# Antibody variants against proteinase inhibitor I13

Target, proteinase inhibitor I13 from Mesangiospermae: MFFNKQARMSTDCQGKSSWPELVGARGEAAATRIEEENPRVDAIVVVEGRDSVITDFRCDRVWVWVNSNGVVVRRPFIG

Starting antibody Fv, numbered sequentially along each chain: VH: QVQLVQSGAEVKKPGASVKVSCKAFGYTFTRHKIHWVRQAPGQGLEWVGWIKPSNGFPNYAQKFQGRVTMTRDTSISTAYMELSRLRSDDTAVYYCARDNRYTASFDIWGQGTMVTVSS VL: DIQMTQSPSSVSASVGDRVTIACRASESVRTYLNWYQQRPGKAPQLLIYAASLLQSGVPSRFSGSGSGTDFTLTINSLQPEDFATYYCQQNDDFPFTFGGGTKLEIK

Predicted complex (target, then binder):
């Protein structure tokens, strides 16, 4: 779904915004790499099937979805 | 015990600079942003900016851009805020606060540092 | 900048009362609204985050509600330690801004 808060629906999110190459990596290592490559974001590890997250949009947040083994299973992106 | 401990009170003249420290205890210092918030006597709270201790990247409120510098020393788990070209309306208690990266809130605060700017 | 307006600026109440404090944002902050308590001479302490969620260790007599622009903090059955100043804060958009505060005094 594409709806965002008006102030953040713009293309103002600065820096790298997607990390498809990190699918399959360890979640904590992926989070570290994400924050190295874009120092403006917080990369937050969340466990699929256990955790729920807000589905709204933030320019300063990357959800790092992992399976029960801690392996990244979704493409991380700013959102 | 998780806590933030700040340096002591400062008295400065207009035009000087002040550097306030904020030492973290009981948690991994590099995993949480540190925010700085000030409170003039009898007034409300004003956000000054944050620093990300892992990489030293800062973000300042526009009002303070050009006068504030936030740094850290990860070897002693300490964040710093320096404010230059002080004027009397910079008189305030300056707080550091830890960002809870999961709740987007300031869950731990330092005790505050009074900075008085007087001629 | 998103302006946060609190009302009332002060309120007098008695132990056991129910008090409601309002916070209005000048534009939507969704649910990114926090409440802090500040006792005289002390640093603020987090009470409520995400508009309605209690911080660990906060008594259940505190509750928050609202979304978008209009938010409320409610304190049921006031206790002596609740006499303090309360601040709302939005952290949806930079710069993060606080309400002007509501001072709760013993009657």
């Amino acid at each position: 779904m594409f709806f965002n808060k008006q102030a953040r629906m713009s293309t103002d999110c600065q820096g790298k915004s997607s990390w498809p190459e990190l699918v399959g990596a360890r979640g904590e290592a992926a989070a570290t790499r994400i924050e190295e490559e874009n120092p403006r974001v917080d990369a937050i590890v969340v466990v699929e099937g256990r955790d729920s997250v807000i589905t709204d949009f933030r320019c300063d947040r990357v959800w790092v979805w992992v399976n029960s083994n801690g392996v990244v299973v979704r493409r991380p992106f700013i959102g | 015990q998780v806590q933030l401990v700040q340096s002591g009170a400062e008295v400065k003249k207009p035009g000087a600079s002040v550097k306030v420290s904020c030492k973290a205890f009981g948690y991994t210092f590099t995993r949480h942003k540190i925010h700085w918030v000030r409170q003039a006597p009898g007034q409300g709270l004003e956000w000054v900016g944050w620093i990300k201790p892992s990489n030293g990247f800062p973000n300042y409120a526009q009002k303070f851009q050009g006068r504030v510098t936030m740094t850290r020393d990860t070897s002693i788990s300490t964040a710093y805020m320096e404010l230059s070209r002080l004027r009397s309306d910079d008189t305030a208690v300056y707080y550091c606060a830890r960002d809870n990266r999961y709740t987007a809130s300031f869950d731990i605060w330092g005790q505050g540092t009074m900075v008085t700017v007087s001629s | 900048d998103i302006q946060m307006t609190q009302s009332p600026s002060s309120v007098s109440a008695s132990v056991g009362d129910r008090v409601t404090i309002a916070c209005r944002a000048s534009e939507s902050v969704r649910t990114y609204l926090n409440w802090y308590q500040q006792r005289p001479g002390k640093a603020p302490q987090l009470l409520i985050y995400a508009a309605s969620l209690l911080q660990s260790g906060v008594p259940s007599r505190f509750s928050g509600s609202g979304s978008g622009t209009d938010f409320t903090l409610t304190i049921n059955s006031l206790q002596p330690e609740d006499f303090a100043t309360y601040y709302c804060q939005q952290n949806d958009d930079f710069p993060f801004t606080f309400g002007g505060g509501t001072k709760l005094e013993i009657k």

All structures and effects on binding described here are computed predictions, not laboratory measurements.

## 1. VH F57W + VL D92R

Problem: The starting design is the first incumbent. What happens when VH F57W + VL D92R enlarges a ring in CDR-H2 and reverses a charge in CDR-L3?

Solution: The pair is predicted to be tolerated, without gain, so the incumbent stays. VH Trp57 rests on target Pro39 and Arg40, as phenylalanine does. VL Arg92 gives up the aspartate's salt bridge to target Lys5 and only grazes Met9. That bridge seems dispensable, although the other substitution or rearranged hydrogen bonds elsewhere could mask a cost.

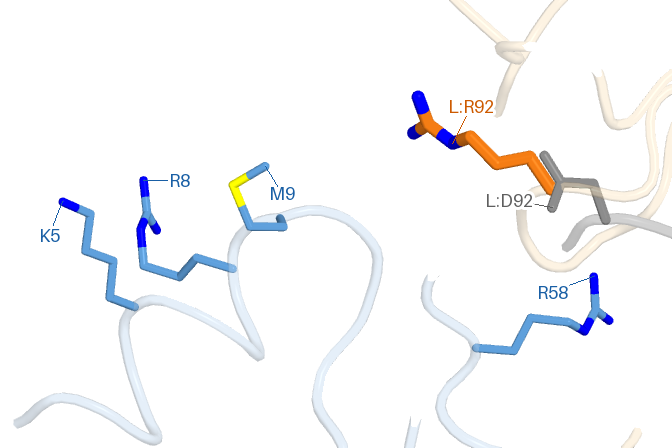
VL D92R, with the old side chain in gray, the new in orange, and target Lys5, Arg8, Met9 and Arg58 in blue. These views use one predicted model apiece and draw its polar contacts as dashes; the text goes by what most predictions agree on, which may be fewer bonds.

## 2. VH F57G

Problem: What if VH F57G removes that CDR-H2 side chain altogether?

Solution: The modelled interaction gets weaker, and VH Phe57 is retained. The variant has no reliable pose to inspect. Glycine cannot cover target Pro39 and Arg40 as either aromatic ring does, and it may also loosen the loop.

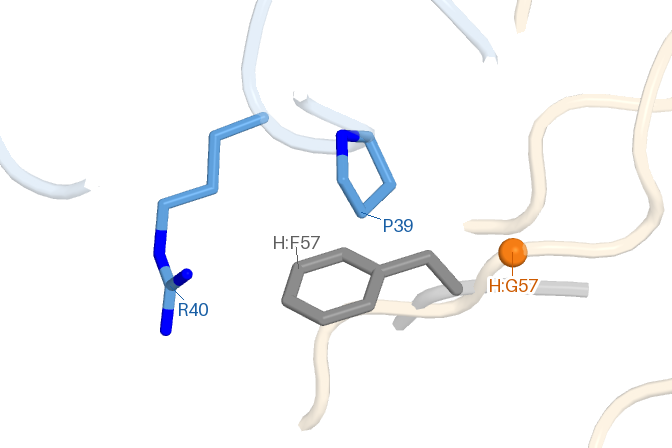
VH F57G beside target Pro39 and Arg40.

## 3. VH K52E

Problem: How does a charge reversal in CDR-H2, VH K52E, fare?

Solution: It is predicted to be severely damaging and is discarded. In the incumbent, VH Lys52 forms salt bridges with target Glu35 and Asp42 and hydrogen bonds to the backbone of target Pro39 and Val41. The variant cannot be placed with confidence, but glutamate would presumably repel both acids and offer no donor to the backbone carbonyls.

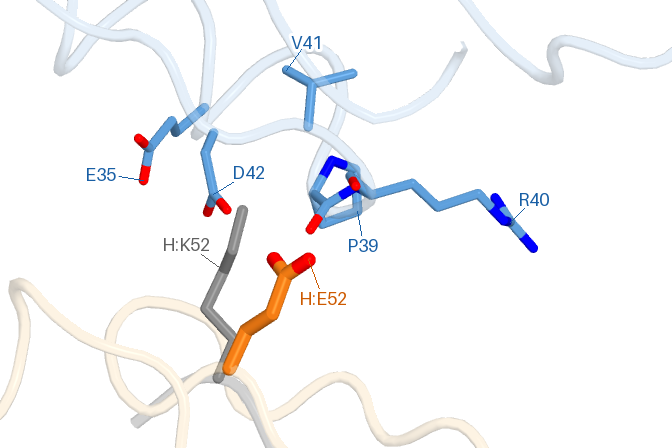
VH K52E laid onto the incumbent's pose, near target Glu35, Pro39, Val41 and Asp42.

## 4. VH Y102F + VL N91D

Problem: VH Y102F + VL N91D removes a hydroxyl in CDR-H3 and turns an amide into an acid in CDR-L3. What follows?

Solution: The variant underperforms in silico, and neither substitution is kept. In the incumbent, VH Tyr102 lies against target Ile44, while the backbone of VL Asn91 hydrogen bonds to target Arg58. Both contacts could survive in principle, so they do not explain the result. The new pose is uncertain, and neither substitution can be singled out.

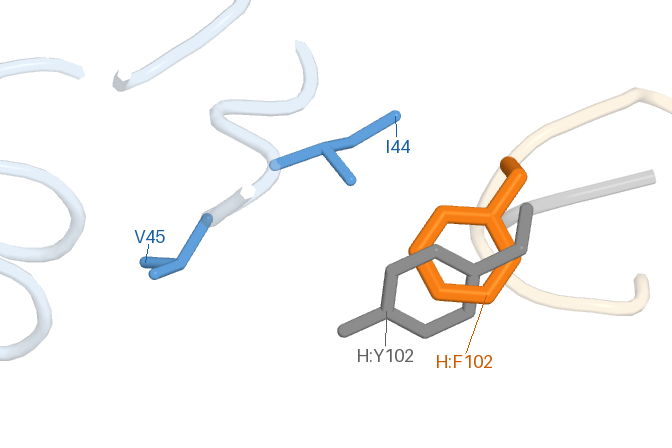
VH Y102F laid onto the incumbent's pose, beside target Ile44 and Val45.

## 5. VL Y32F

Problem: Does removing a CDR-L1 hydroxyl with VL Y32F make a difference?

Solution: The modelled interaction is about the same, so the incumbent stands. VL Phe32 loses the tyrosine's hydrogen bond to target Asp56 but still sits against Asp56 and Arg58. That hydrogen bond apparently adds little.

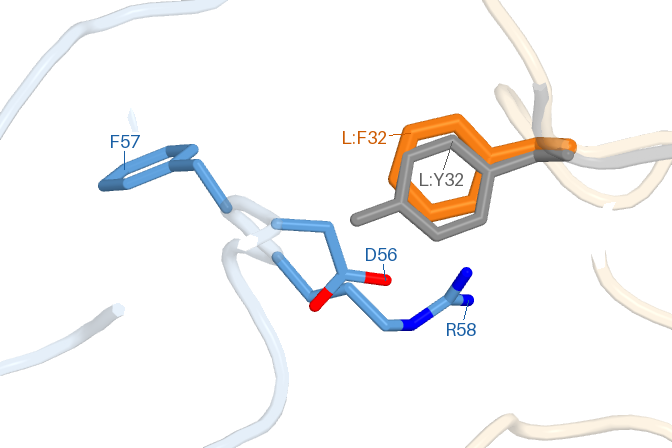
VL Y32F near target Asp56, Phe57 and Arg58, with the old binder laid onto the new pose.

## 6. VH K52V + VL R30F

Problem: What comes of VH K52V + VL R30F, which replaces positive charges in CDR-H2 and CDR-L1 with hydrophobic groups?

Solution: The pair is predicted to be damaging and is dropped. Valine cannot reproduce the polar network of VH Lys52. Phenylalanine cannot replace the salt bridge from VL Arg30 to target Asp56, or its hydrogen bond to the backbone of target Phe57. Either loss could matter, and no dependable pose emerges.

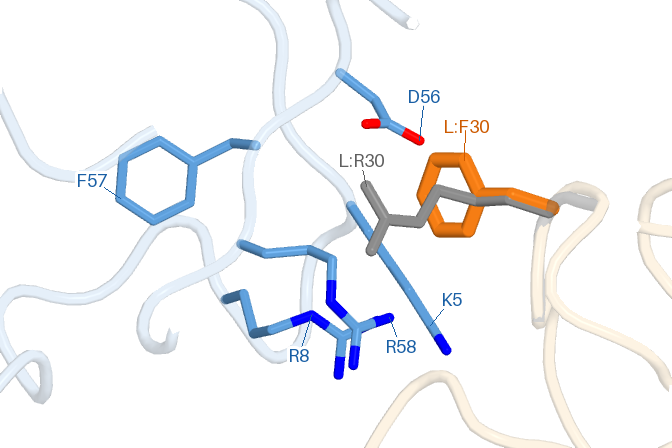
VL R30F laid onto the incumbent's pose, near target Lys5, Asp56, Phe57 and Arg58.

## 7. VH K52M

Problem: VH K52M keeps a long, flexible side chain but removes its charge. How does it compare?

Solution: The modelled interaction weakens, so lysine stays. The variant's placement is unresolved, but methionine roughly matches lysine in shape. This suggests that the ammonium group is what counts between target Glu35 and Asp42.

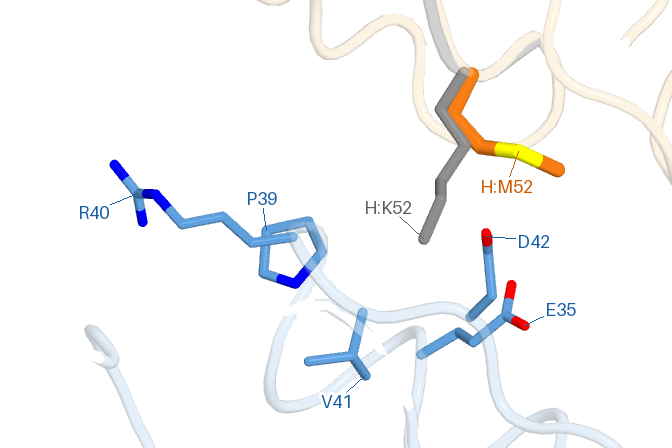
VH K52M laid onto the incumbent's pose, near target Glu35, Pro39 and Asp42.

## 8. VH R101I + VL S28D

Problem: What is the effect of VH R101I + VL S28D, a branched hydrophobe in CDR-H3 plus an acid in CDR-L1?

Solution: The variant performs on a par with the incumbent in silico and is not adopted. VH Ile101 trades the arginine's salt bridge to target Glu35 and hydrogen bond to the Ala43 backbone for packing against target Ile44. VH Phe57 also loses touch with target Arg40. VL position 28 makes no lasting contact in either form, so the new nonpolar packing may be offsetting the losses.

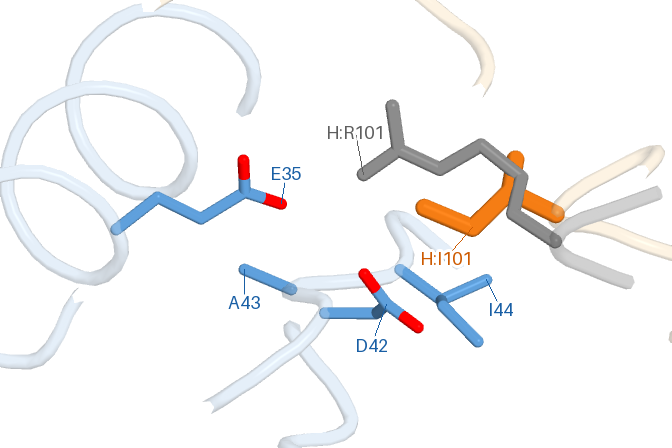
VH R101I with target Glu35, Asp42, Ala43 and Ile44.

## 9. VL S28R

Problem: And if VL S28R puts a long, positive side chain at that CDR-L1 position?

Solution: It is predicted to be tolerated, no more, and serine remains. Unlike serine, VL Arg28 hydrogen bonds to target Arg8, though through its own backbone. Other contacts come and go, including a lost hydrogen bond from VL Tyr32 to target Asp56, and the changes seem to cancel.

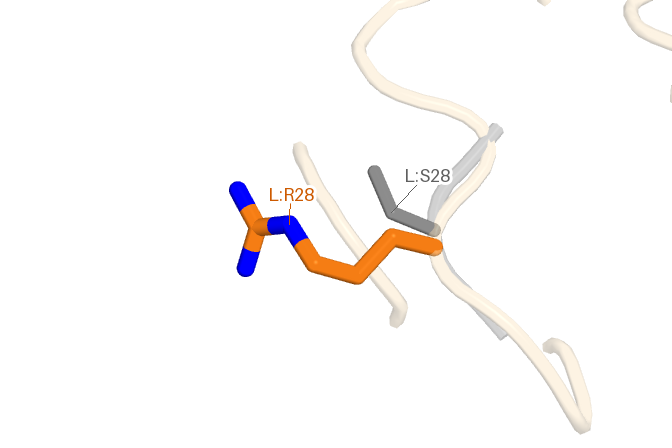
VL S28R, with the old binder laid onto the new pose and no target residue close enough to draw.

## 10. VH K52L

Problem: How does leucine serve in CDR-H2, in VH K52L?

Solution: It underperforms in silico and is set aside. No trustworthy pose is obtained. Like methionine, leucine cannot pair with target Glu35 and Asp42 or donate side-chain hydrogen bonds, which probably accounts for the loss.

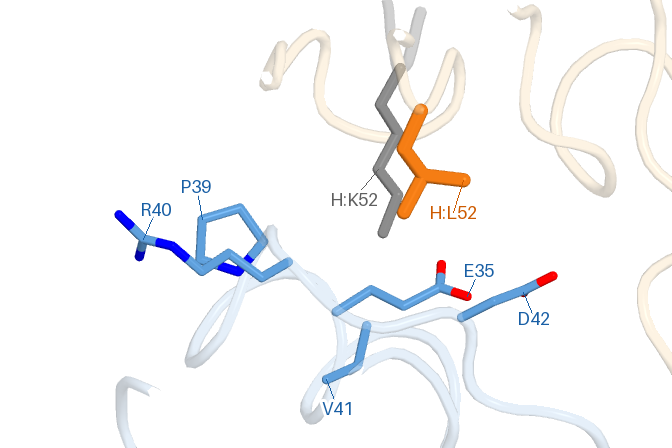
VH K52L with target Glu35, Pro39, Val41 and Asp42.

## 11. VH N55L

Problem: What about leucine three residues along the same loop, in VH N55L?

Solution: The modelled interaction gets much stronger, and this variant becomes the incumbent. VH Asn55 only brushes target Glu35 and Pro39, whereas leucine settles against target Glu36 and Pro39. A proline ring and the methylene groups of a glutamate offer nonpolar surface, which leucine can plausibly cover without the cost of stripping water from an amide.

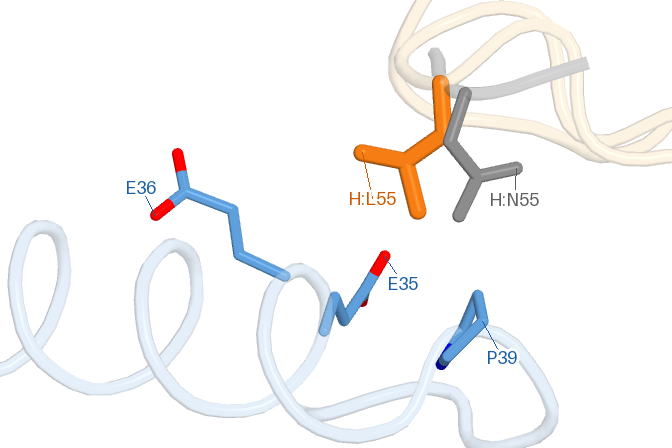
VH N55L with target Glu35, Glu36 and Pro39.

## 12. VH K52Y + VL N91Q

Problem: With VH Leu55 in place, what does VH K52Y + VL N91Q do, bringing a ring to CDR-H2 and a longer amide to CDR-L3?

Solution: It is predicted to be highly damaging, and the incumbent holds. The variant finds no convincing pose, so the fate of the hydrogen bond from the VL Asn91 backbone to target Arg58 is unknown. Losing the VH Lys52 salt bridges is a likely cause, given the earlier variants, but glutamine may contribute.

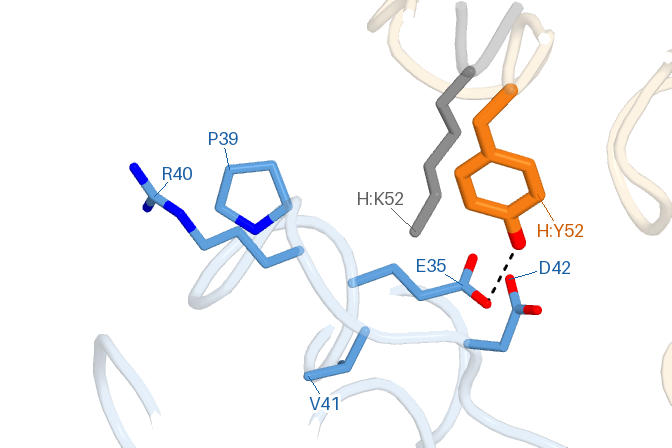
VH K52Y with target Glu35, Pro39, Arg40 and Asp42.

## 13. VL F94Y

Problem: What does adding a hydroxyl in CDR-L3 with VL F94Y change?

Solution: The substitution is predicted to be advantageous and is carried forward. Either ring at VL position 94 makes only glancing contact with target Asp60, so the local contacts do not explain the gain. Elsewhere, VH Tyr102 acquires a hydrogen bond to the backbone of target Val45, which may point to an indirect effect.

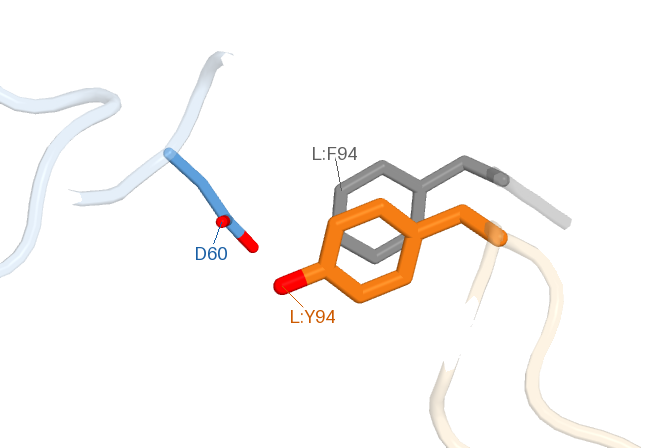
VL F94Y beside target Asp60.

## 14. VH Y102Q

Problem: What happens when VH Y102Q exchanges a CDR-H3 ring for a flexible amide?

Solution: The variant underperforms by a wide margin in silico and is not kept. VH Tyr102 contacts target Ile44 and Val45; glutamine instead lies against target Trp63 and uses its backbone to hydrogen bond to target Arg61. The pose shifts. Although VH Arg101 picks up target Ile44, VH Leu55 leaves target Glu36 and VL Arg30 loses its salt bridge to target Asp56. The losses seem to outweigh the gains.

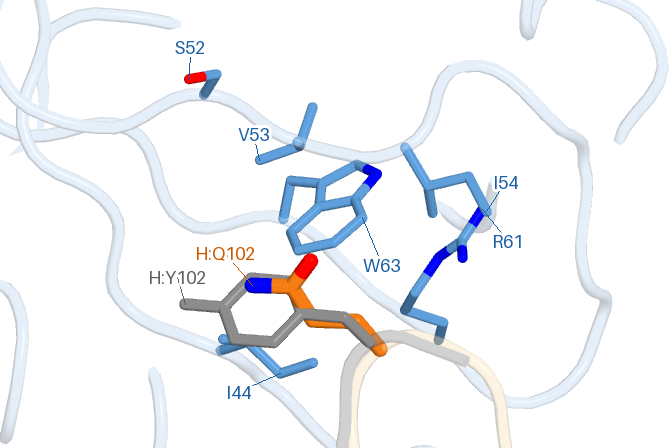
VH Y102Q near target Ile44, Arg61 and Trp63, with the old binder laid onto the new pose.

## 15. VH Y102Q + VL Y32K

Problem: How does the same glutamine fare alongside a lysine in CDR-L1, in VH Y102Q + VL Y32K?

Solution: The pair outperforms the incumbent in silico and replaces it. The pose shifts again, with the same VH Gln102 contacts and the same losses at VH Leu55 and VL Arg30. VL Lys32, however, forms a salt bridge with target Asp56 and a hydrogen bond to the Phe57 backbone, replacing the tyrosine's hydrogen bonds to target Asp56 and Arg61. The VH Thr103 backbone also gains a bond to target Arg58.

Only VL Y32K separates this variant from the previous one, so it accounts for the recovery, perhaps by restoring a positive partner to target Asp56. Its effect without VH Gln102 is untested.

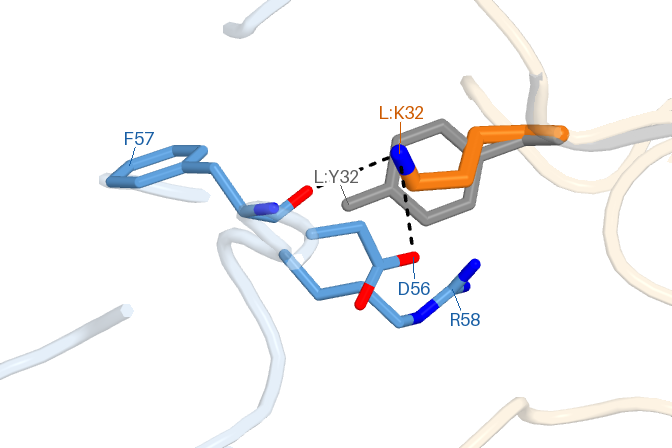
VL Y32K near target Asp56, Phe57 and Arg58, with the old binder laid onto the new pose.

## 16. VH T103Q

Problem: What if VH T103Q puts glutamine at the next CDR-H3 position too?

Solution: The modelled interaction gets weaker, so threonine stays. The hydrogen bond from the VH Thr103 backbone to target Arg58 gives way to a marginal contact. Since glutamine has the same backbone atoms, threonine's compact, branched side chain may help hold the loop in position.

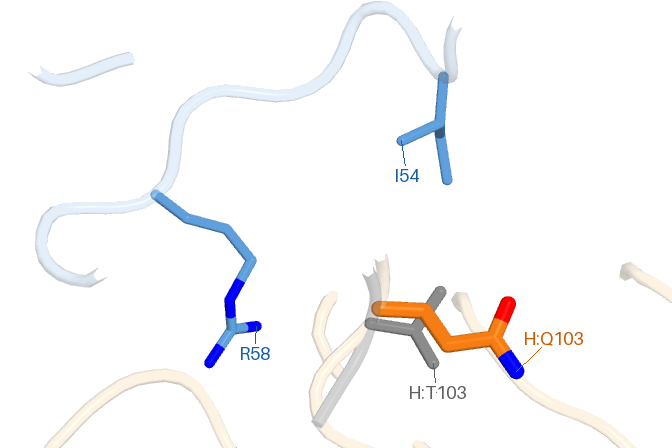
VH T103Q with target Ile54 and Arg58.

## 17. VL E27Y

Problem: How does trading a CDR-L1 acid for an aromatic ring, VL E27Y, turn out?

Solution: It is predicted to be tolerated, leaving the incumbent unchanged. VL Glu27 has a salt bridge with target Arg8, which tyrosine scarcely reaches. The bridge appears to contribute little, as is common for charge pairs that compete with water.

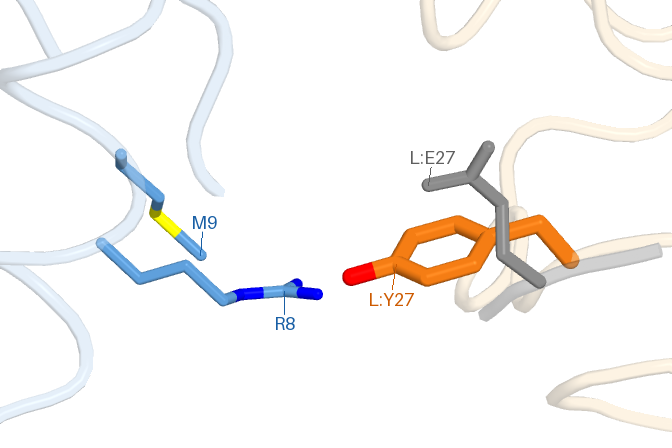
VL E27Y with target Arg8 and Met9.

## 18. VH K33Y + VL S28Y

Problem: What do tyrosines in CDR-H1 and CDR-L1 bring, in VH K33Y + VL S28Y?

Solution: The modelled interaction becomes far weaker, and both are rejected. VH Tyr33 hydrogen bonds to the backbone of target Arg40 but forfeits the lysine's salt bridge to target Asp42. VH Lys52 loses its bridge to that acid too, although VH Arg101 gains one. VL position 28 stays peripheral, skimming target Lys5 instead of Gln6 and Arg8. Disruption around target Asp42 is the likelier cause, though neither substitution is tested alone.

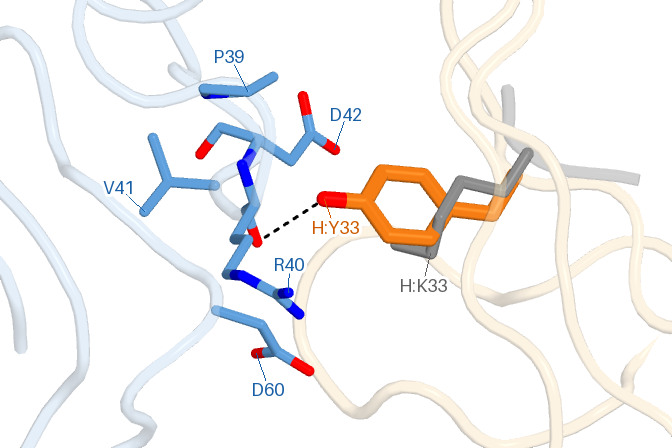
VH K33Y with target Arg40, Asp42 and Asp60.

## What this target wants

The best design is variant 15, which carries VH N55L + VH Y102Q + VL Y32K + VL F94Y. It far outperforms the start in silico, and its interface is predicted with confidence.

Final sequence: VH: QVQLVQSGAEVKKPGASVKVSCKAFGYTFTRHKIHWVRQAPGQGLEWVGWIKPSLGFPNYAQKFQGRVTMTRDTSISTAYMELSRLRSDDTAVYYCARDNRQTASFDIWGQGTMVTVSS VL: DIQMTQSPSSVSASVGDRVTIACRASESVRTKLNWYQQRPGKAPQLLIYAASLLQSGVPSRFSGSGSGTDFTLTINSLQPEDFATYYCQQNDDYPFTFGGGTKLEIK

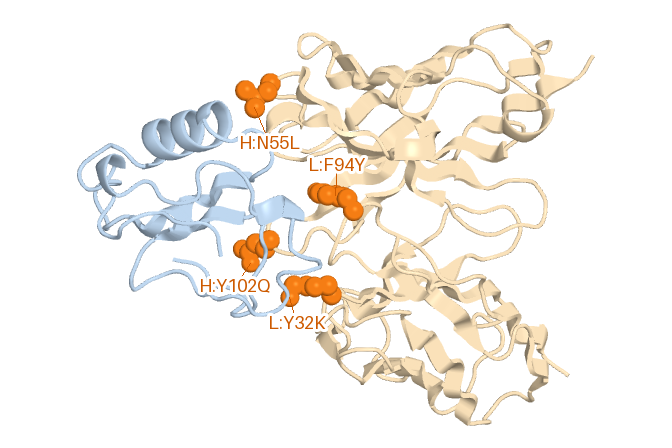
The final complex, with the target in pale blue, the binder in pale orange and the side chains that differ from the start as orange spheres.

The predictions favor positive charge facing the target's acids: VH Lys52 between target Glu35 and Asp42, probably VH Lys33 beside target Asp42, and VL Lys32 at target Asp56. Around target Pro39 they favor nonpolar cover, with leucine at VH position 55 and an aromatic ring at VH position 57.

In CDR-H3, they prefer threonine to glutamine at VH position 103, near target Arg58, and support VH Gln102 against target Trp63 only when VL Lys32 accompanies it. Tyrosine is favored at VL position 94, for unclear reasons. VL positions 27, 28 and 92, near the target's N-terminal segment, look more permissive, as does VH position 101.

The predictions argue against neutralizing VH Lys52, still more against reversing its charge, and against stripping the ring from VH Phe57 or disturbing the lysines around target Asp42. Salt bridges appear unequal here: those clustered on that acid are worth preserving, while those to target Lys5 and Arg8 seem expendable.